# Designing a minibinder against a CN hydrolase domain-containing protein

The target is a CN hydrolase domain-containing protein from Pseudomonadota.

Target sequence: MNILLAQLPIADAQVEINLSNMLSMIRNAPLDTDLIVFPETTLSGFPTREEIGTTGLMTRSKPIRLIQEAARKSNTAIAFGFCEQADGRAYNTALLVDGSGRIALKYRKTHLWPDTDWGVFEAGSQYAVCEIASLRVGMLICYDIEFPETARALALLDADLILVLDGNMDPYGPVHRRAVITRATENQCFAVLVNRIGEGRGLSFPGESIAVDPFGNVLVESTDGHPVGVTLDRRRIEESRKSYRYLRDRRAAPLGVERTSSEDGVANTVSVIPG

Starting binder sequence: DDDDDDDDEMFERIRERAKEGVERKYKDDPDVNFDRAYSILVIDLLILLFKDGPALERYLDSPPR

A model of the two together, with the target as the first chain:
Amino acid sequence: MNILLAQLPIADAQVEINLSNMLSMIRNAPLDTDLIVFPETTLSGFPTREEIGTTGLMTRSKPIRLIQEAARKSNTAIAFGFCEQADGRAYNTALLVDGSGRIALKYRKTHLWPDTDWGVFEAGSQYAVCEIASLRVGMLICYDIEFPETARALALLDADLILVLDGNMDPYGPVHRRAVITRATENQCFAVLVNRIGEGRGLSFPGESIAVDPFGNVLVESTDGHPVGVTLDRRRIEESRKSYRYLRDRRAAPLGVERTSSEDGVANTVSVIPG
Amino acid sequence: DDDDDDDDEMFERIRERAKEGVERKYKDDPDVNFDRAYSILVIDLLILLFKDGPALERYLDSPPR
Repeated sequence: MNILLAQLPIADAQVEINLSNMLSMIRNAPLDTDLIVFPETTLSGFPTREEIGTTGLMTRSKPIRLIQEAARKSNTAIAFGFCEQADGRAYNTALLVDGSGRIALKYRKTHLWPDTDWGVFEAGSQYAVCEIASLRVGMLICYDIEFPETARALALLDADLILVLDGNMDPYGPVHRRAVITRATENQCFAVLVNRIGEGRGLSFPGESIAVDPFGNVLVESTDGHPVGVTLDRRRIEESRKSYRYLRDRRAAPLGVERTSSEDGVANTVSVIPG
Repeated sequence: DDDDDDDDEMFERIRERAKEGVERKYKDDPDVNFDRAYSILVIDLLILLFKDGPALERYLDSPPR
């Protein structure tokens, strides 16, 4: 599977500029590209609450249909973010459009970041996977990667590849780098994280987009602010799971907190509860 | 669903005109990948549709030159 990590600048609240830049990236992608991954909120950037009315999009809006047609014509899957409006609510949403131009997956950010998401977006509540070029693909957004439960949920859905659409600002680059490596390793999955670059909302975005194999090896990392291509070999999935499988071997029952008491005190424990 | 009937028709018009344009311009050029040129021209017309829909409509309504 050939992936383009579409690290690019994003103009906050400027849907026209961002859509034009996305379509140009798709137009100029290498011929053998199977999937292009764009950053968090690719179409909108980080709108204010007041800007939702002009930057928010329904899933079946014209900008989304243009991306679907571009994906179809190029025979290239596209993962991208936008500010979704639905039923009077706004969500930080990612779509995965397949090479036939169909929406294969929709994901709403489940873990909202205080500075850019609170007061603007509502949290999603679901994780899902689909198949792209013979790999099972799931999506997470930015802050989600910092919580091990999110990537584990995708792994429990048999994900082979975890996409992280990122809008990570200085100085938190190292946090996401460590997190994405760990999530790939502990779930025996590929992980691809794509960040935006440049400045916006008084924030600086370093890019540092990265791809990681199921062993936690860094395959590529963009250090110069440019888009970067990677080839994922699905045999690495099989190799990582051949000798041991974390999801098979783990205790499947949820962890519980039990309070144990003595005559003179209170103690708490965390137990493995049988499922 | 119901809201994409006009878009589907517009996309078909774009595809048909782009195919004709690529075939006419590059038919005698052995170094051109026709499928690539076709995809690029479709995407360029999608960008025009978004930036200036009336200009695209005028282009599509004009006879080929």

All structures and binding outcomes here come from computational prediction, not from measurement.

## Round 1: R15F

Arg15, in the binder's first helix, forms a salt bridge with target Glu69 but also lies against the like-charged target Arg72. The R15F variant is predicted to engage the target more strongly than the starting design does, and it becomes the parent sequence.

Phe15 rests against target Glu69 and Lys73. Binder Tyr38 gains a hydrogen bond to Lys73, and binder Ser39 trades its bond to the Lys73 backbone for contact with target Ser74. Binder Asp7 loses its salt bridge with target Arg65. The ring probably helps by covering the nonpolar stems of long charged side chains while removing the repulsion from Arg72.

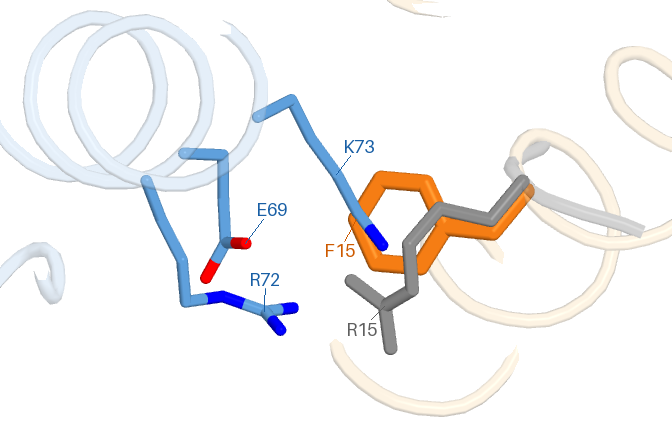
R15F beside target Glu69, Arg72 and Lys73, with the old side chain gray, the new one orange and target residues blue. These views use one predicted model apiece and draw its polar contacts as dashes; only those that persist from model to model count as bonds in the text.

## Round 2: I47W

Ile47, in the binder's second helix, makes a hydrophobic contact with target Leu23. Upon I47W, the modelled complex forms less readily, so Ile47 stays.

Tryptophan keeps Leu23 and reaches target Glu16, Leu19 and Ser20, but binder Lys51 loses its hydrogen bond to Ser20. The bulky ring may crowd this patch: touching more of the target need not mean fitting it better.

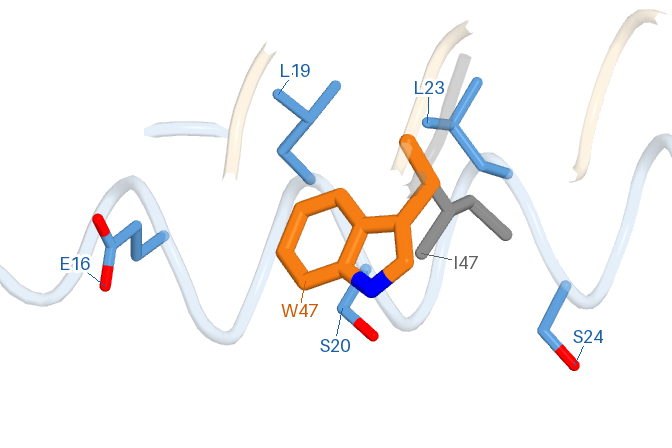
I47W with target Glu16, Leu19, Ser20, Leu23 and Ser24.

## Round 3: F50Y

Binder Phe50, further along the second helix, lies against target Glu16, Leu19 and Leu66. With F50Y, the binder's predicted hold is essentially unchanged, and the mutation is not kept.

Tyrosine retains those partners and adds target Pro63. Its hydroxyl makes no hydrogen bond to the target, which may be why it offers no advantage.

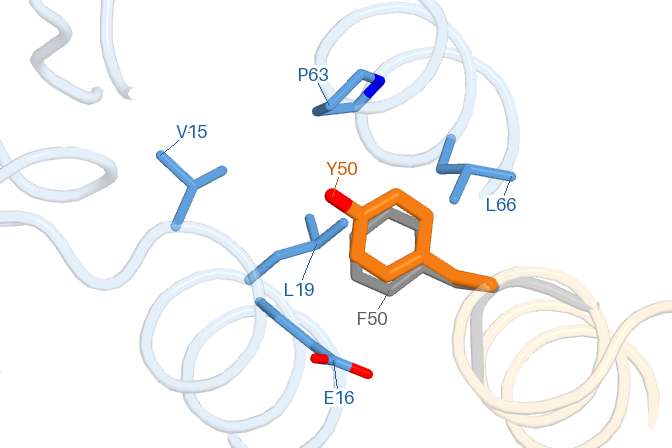
F50Y with target Val15, Glu16, Leu19, Pro63 and Leu66.

## Round 4: K51P

Lys51, in the binder's second helix, hydrogen-bonds to target Ser20. The K51P variant is predicted to engage the target far less strongly than the parent sequence does, and it is dropped.

No reliable binding arrangement emerges, so there are no new contacts to interpret. Proline cannot make the side-chain hydrogen bond, and it lacks the backbone NH that a helix uses, so it may also distort this stretch.

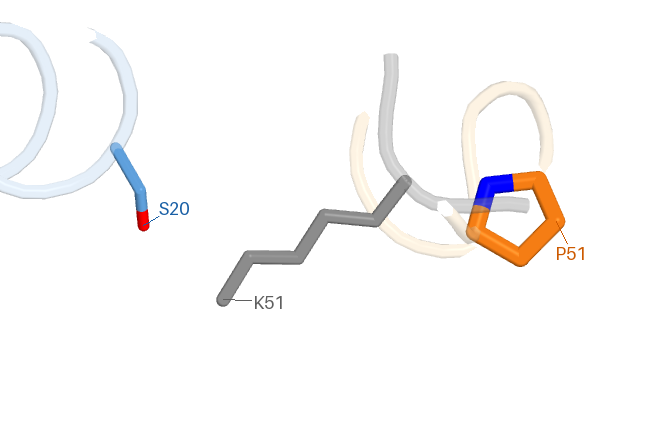
K51P near target Ser20, with the variant overlaid on the parent's pose.

## Round 5: D4N

Asp4, in the acidic opening of the binder's first helix, only grazes target Arg65. Upon D4N, the complex is predicted to form about as readily, and the parent sequence stands.

Asn4 makes no consistent contact with the target. This charge seems too peripheral to matter much.

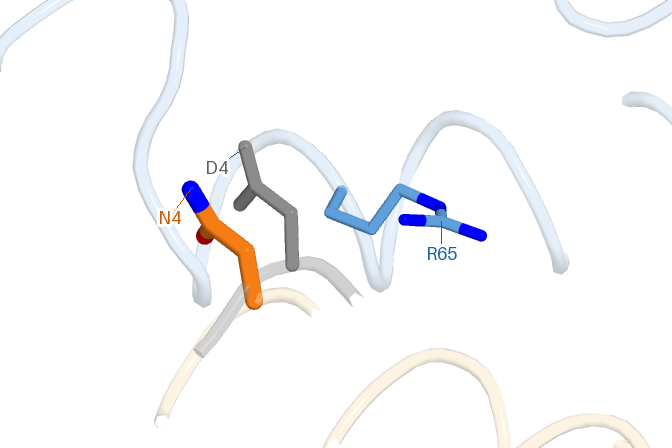
D4N and target Arg65.

## Round 6: F11N

Phe11, in the binder's first helix, covers target Arg65, Leu66 and Glu69. With F11N, the predicted hold loosens sharply, so Phe11 is retained.

The variant cannot be placed on the target with confidence. A small polar amide is probably a poor replacement for a ring that shields Leu66 and the stems of its charged neighbours.

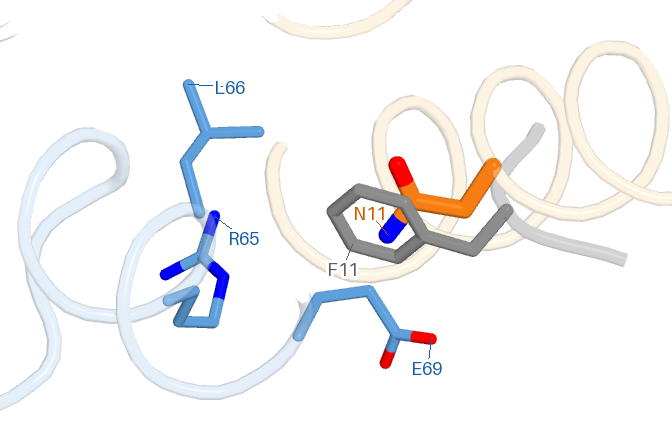
F11N with target Arg65, Leu66 and Glu69.

## Round 7: F15M

Binder Phe15 rests against target Glu69 and Lys73. The F15M variant is expected to engage the target much less strongly than the parent sequence does, and it is discarded.

Methionine reaches Lys73 but not Glu69. Binder Tyr38 loses its hydrogen bond to Lys73, and binder Ser39 returns from target Ser74 to the Lys73 backbone. Methionine is also uncharged, so phenylalanine seems to offer more than relief from repulsion, perhaps a broad, rigid face.

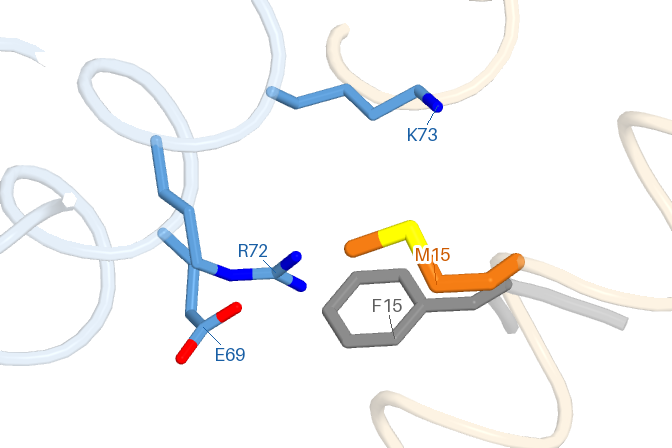
F15M with target Glu69, Arg72 and Lys73.

## Round 8: R36Y

Arg36, early in the binder's second helix, hydrogen-bonds to the backbone of target Ala29 and leans against Leu31 in the same loop. Upon R36Y, the modelled complex forms far less readily, and Arg36 stays.

The prediction settles on no dependable pose. Arginine combines a flexible nonpolar stem with a hydrogen-bonding tip, and the stiffer tyrosine probably cannot serve both partners.

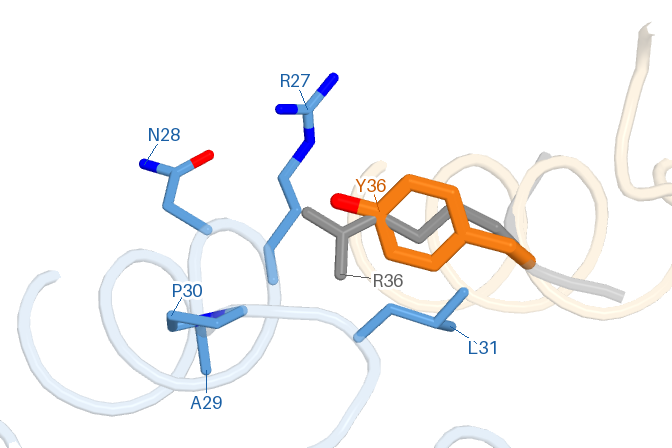
R36Y beside target Arg27, Asn28, Ala29, Pro30 and Leu31.

## Round 9: D44Y

Asp44, midway along the binder's second helix, sits against target Arg27 and forms a salt bridge with it. With D44Y, the computed hold weakens greatly, so the mutation is rejected.

Where this variant would sit is uncertain. Tyrosine can stack against arginine in principle, but here the lost charge, the added bulk or both appear to outweigh any such benefit.

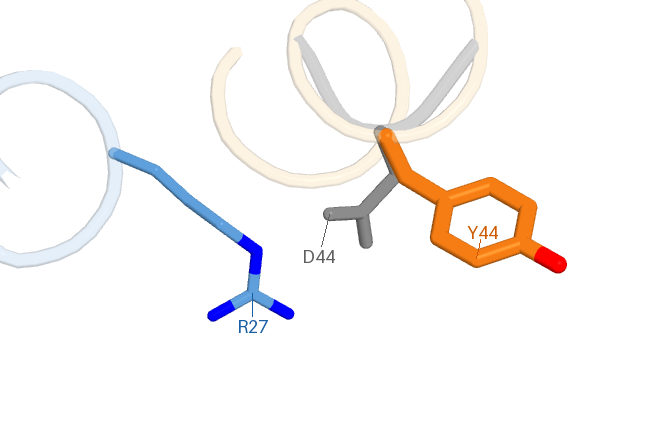
D44Y near target Arg27, with the variant superimposed on the parent's pose.

## Round 10: Y38W

Tyr38, in the binder's second helix, lies along target Lys73 and hydrogen-bonds to it. The Y38W variant is predicted to engage the target less strongly than the parent sequence does, and Tyr38 remains.

Tryptophan keeps the contact but not the hydrogen bond, while binder Phe15 shifts from target Glu69 to Arg72. Tyrosine's hydroxyl can accept a hydrogen bond from lysine, whereas the indole NH is a donor, which may explain the preference.

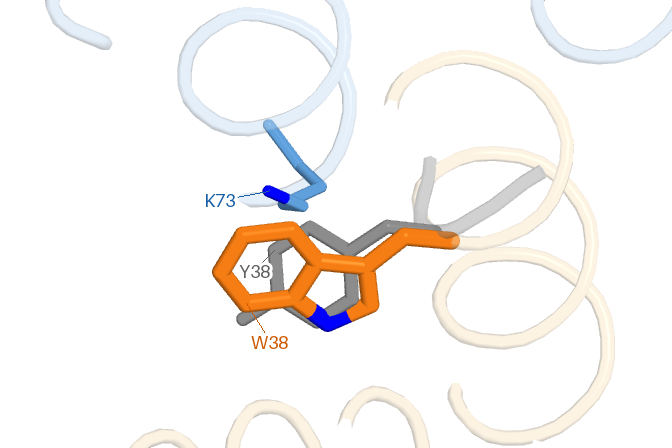
Y38W and target Lys73.

## Round 11: S39N

Ser39, in the binder's second helix, touches target Ser74. Upon S39N, the complex is predicted to form much less readily, so the serine is kept.

Asn39 hydrogen-bonds to the backbone of target Lys73, but the Ser74 contact disappears and binder Ile43 loses touch with target Ala70. The larger side chain may prop the helices apart, costing more than the new bond returns.

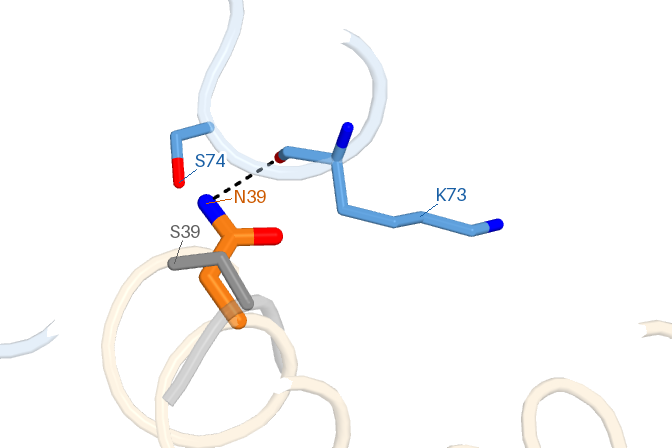
S39N with target Lys73 and Ser74.

## Round 12: F15L

In the parent sequence, binder Phe15 spans target Glu69 and Lys73. With F15L, the modelled hold loosens greatly, and phenylalanine stays.

Leucine only brushes target Arg72 and Lys73. As with methionine, binder Tyr38 loses its hydrogen bond and binder Ser39 reverts to the Lys73 backbone. Both substitutions suggest that hydrophobicity is not enough here, and that the ring's shape helps seat the neighbouring residues.

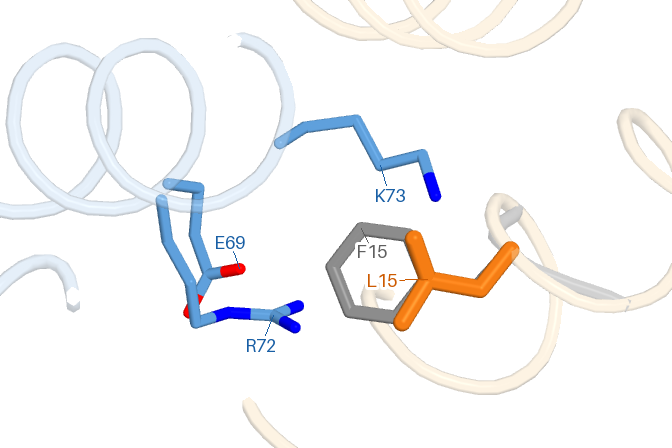
F15L with target Glu69, Arg72 and Lys73.

## Round 13: N33F

Asn33, in the loop between the binder's first and second helices, makes only glancing contact with target Leu31. The N33F variant is predicted to engage the target far less strongly than the parent sequence does, and it is set aside.

No trustworthy pose results, and such a faint contact does not explain the loss. Asparagine often supports turns, so the mutation may disturb the binder's own shape.

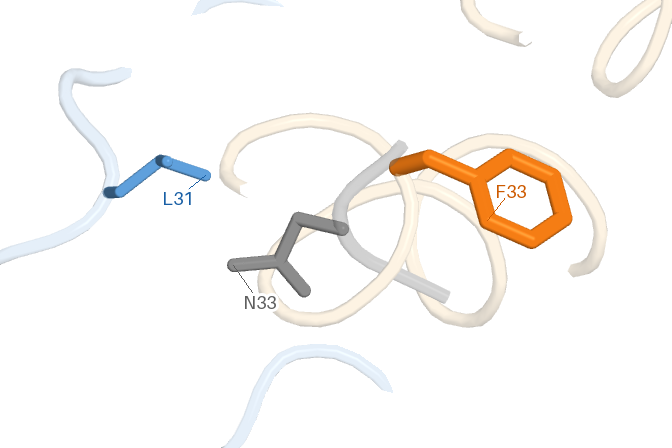
N33F and target Leu31.

## Round 14: F50N

Binder Phe50 contacts target Glu16, Leu19 and Leu66. Upon F50N, the modelled complex forms more readily, and this variant, which also carries R15F, becomes the parent sequence.

Asn50 stays against Glu16 and Leu19 and hydrogen-bonds to both the Glu16 backbone and target Ser20. Its Leu66 contact goes, as does that of binder Leu46, and binder Lys51 gives up its bond to Ser20. Binder Ser39 moves from target Ser74 to Lys73. The compact amide probably satisfies polar groups that neither phenylalanine nor tyrosine bonds to.

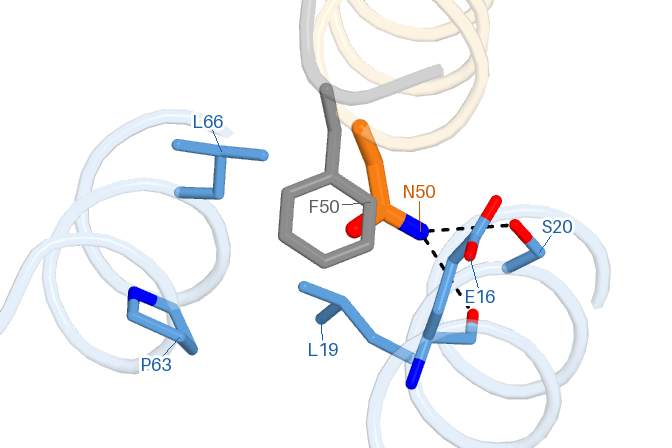
F50N with target Glu16, Leu19, Ser20, Pro63 and Leu66.

## Round 15: K51Y

Binder Lys51 now only skims target Glu16 and Ser20. With K51Y, the predicted hold slackens sharply, so Lys51 is retained.

Tyr51 makes just a faint contact with target Lys62, and binder Asp7 loses the salt bridge it has with Lys62 in the current parent. These changes do not fully explain so large a drop. Both proline and tyrosine remove a positive charge near Glu16, which may contribute.

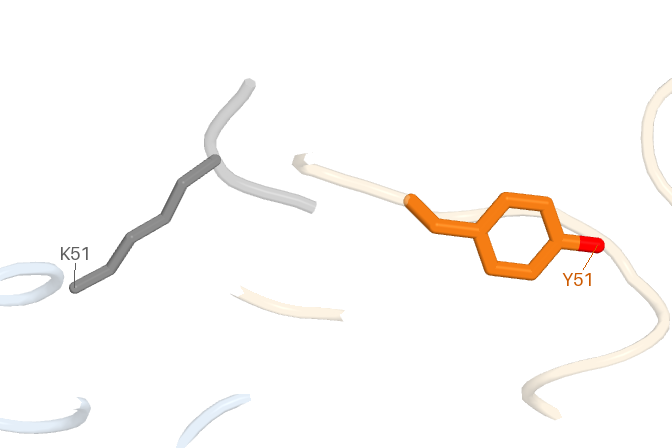
K51Y, with the parent binder overlaid on the variant's pose and no target residue close enough to be drawn.

## Round 16: I43A

Ile43, in the binder's second helix, nestles among target Leu23, Ile26, Arg27 and Ala70. The I43A variant is expected to engage the target far less strongly than the parent sequence does, and it is not adopted.

The binder's position becomes uncertain. Alanine's methyl group probably leaves a gap in the hydrophobic centre of the interface.

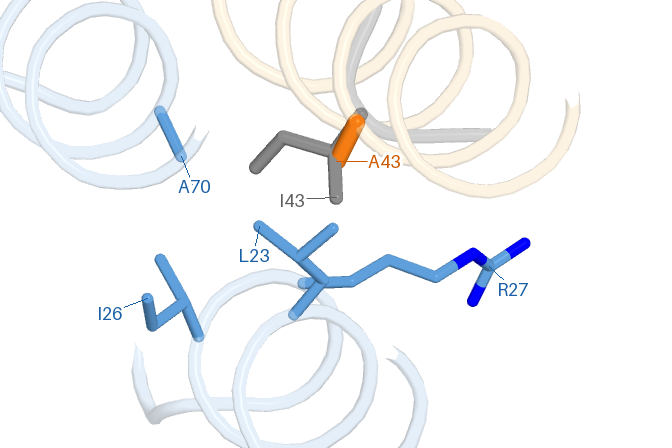
I43A with target Leu23, Ile26, Arg27 and Ala70, the variant overlaid on the parent's pose.

## The final design

The best design overall comes from round 14 and carries R15F and F50N. It is predicted to bind far better than the starting design, with a confidently modelled interface.

Final binder sequence: DDDDDDDDEMFERIFERAKEGVERKYKDDPDVNFDRAYSILVIDLLILLNKDGPALERYLDSPPR

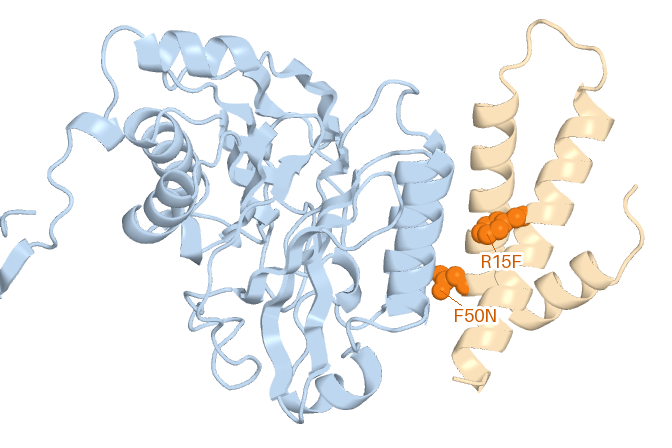
The whole final complex, with the target pale blue, the binder pale orange and the R15F and F50N side chains as orange spheres.

## What this target wants from a binder

The predictions favor a hydrophobic centre laid across two target helices. Binder Ile43 fills the space around target Leu23, Ile26 and Ala70, and Ile47 suits Leu23 better than tryptophan does. Phenylalanines at binder positions 11 and 15 cover target Leu66 and the stems of Arg65, Glu69 and Lys73. Binder Ile40, Val42 and Leu46 add contacts, though they are untested.

Around that centre, the predictions favor well-matched polar groups: binder Arg36 for the backbone of target Ala29, Tyr38 for target Lys73, Asp44 for target Arg27, and Asn50 for target Ser20 and the Glu16 backbone. Binder Asp7 and Asp8 pair with target Lys62 and Arg65 in the final model, but neither is mutated here.

The predictions argue against shrinking binder positions 11 or 43, replacing the ring at 15 with an aliphatic or positive side chain, enlarging 38, 39 or 47, and putting tyrosine at 36 or 44. They also favor keeping binder Asn33 and Lys51, where every substitution tried is costly even though both residues make little contact with the target.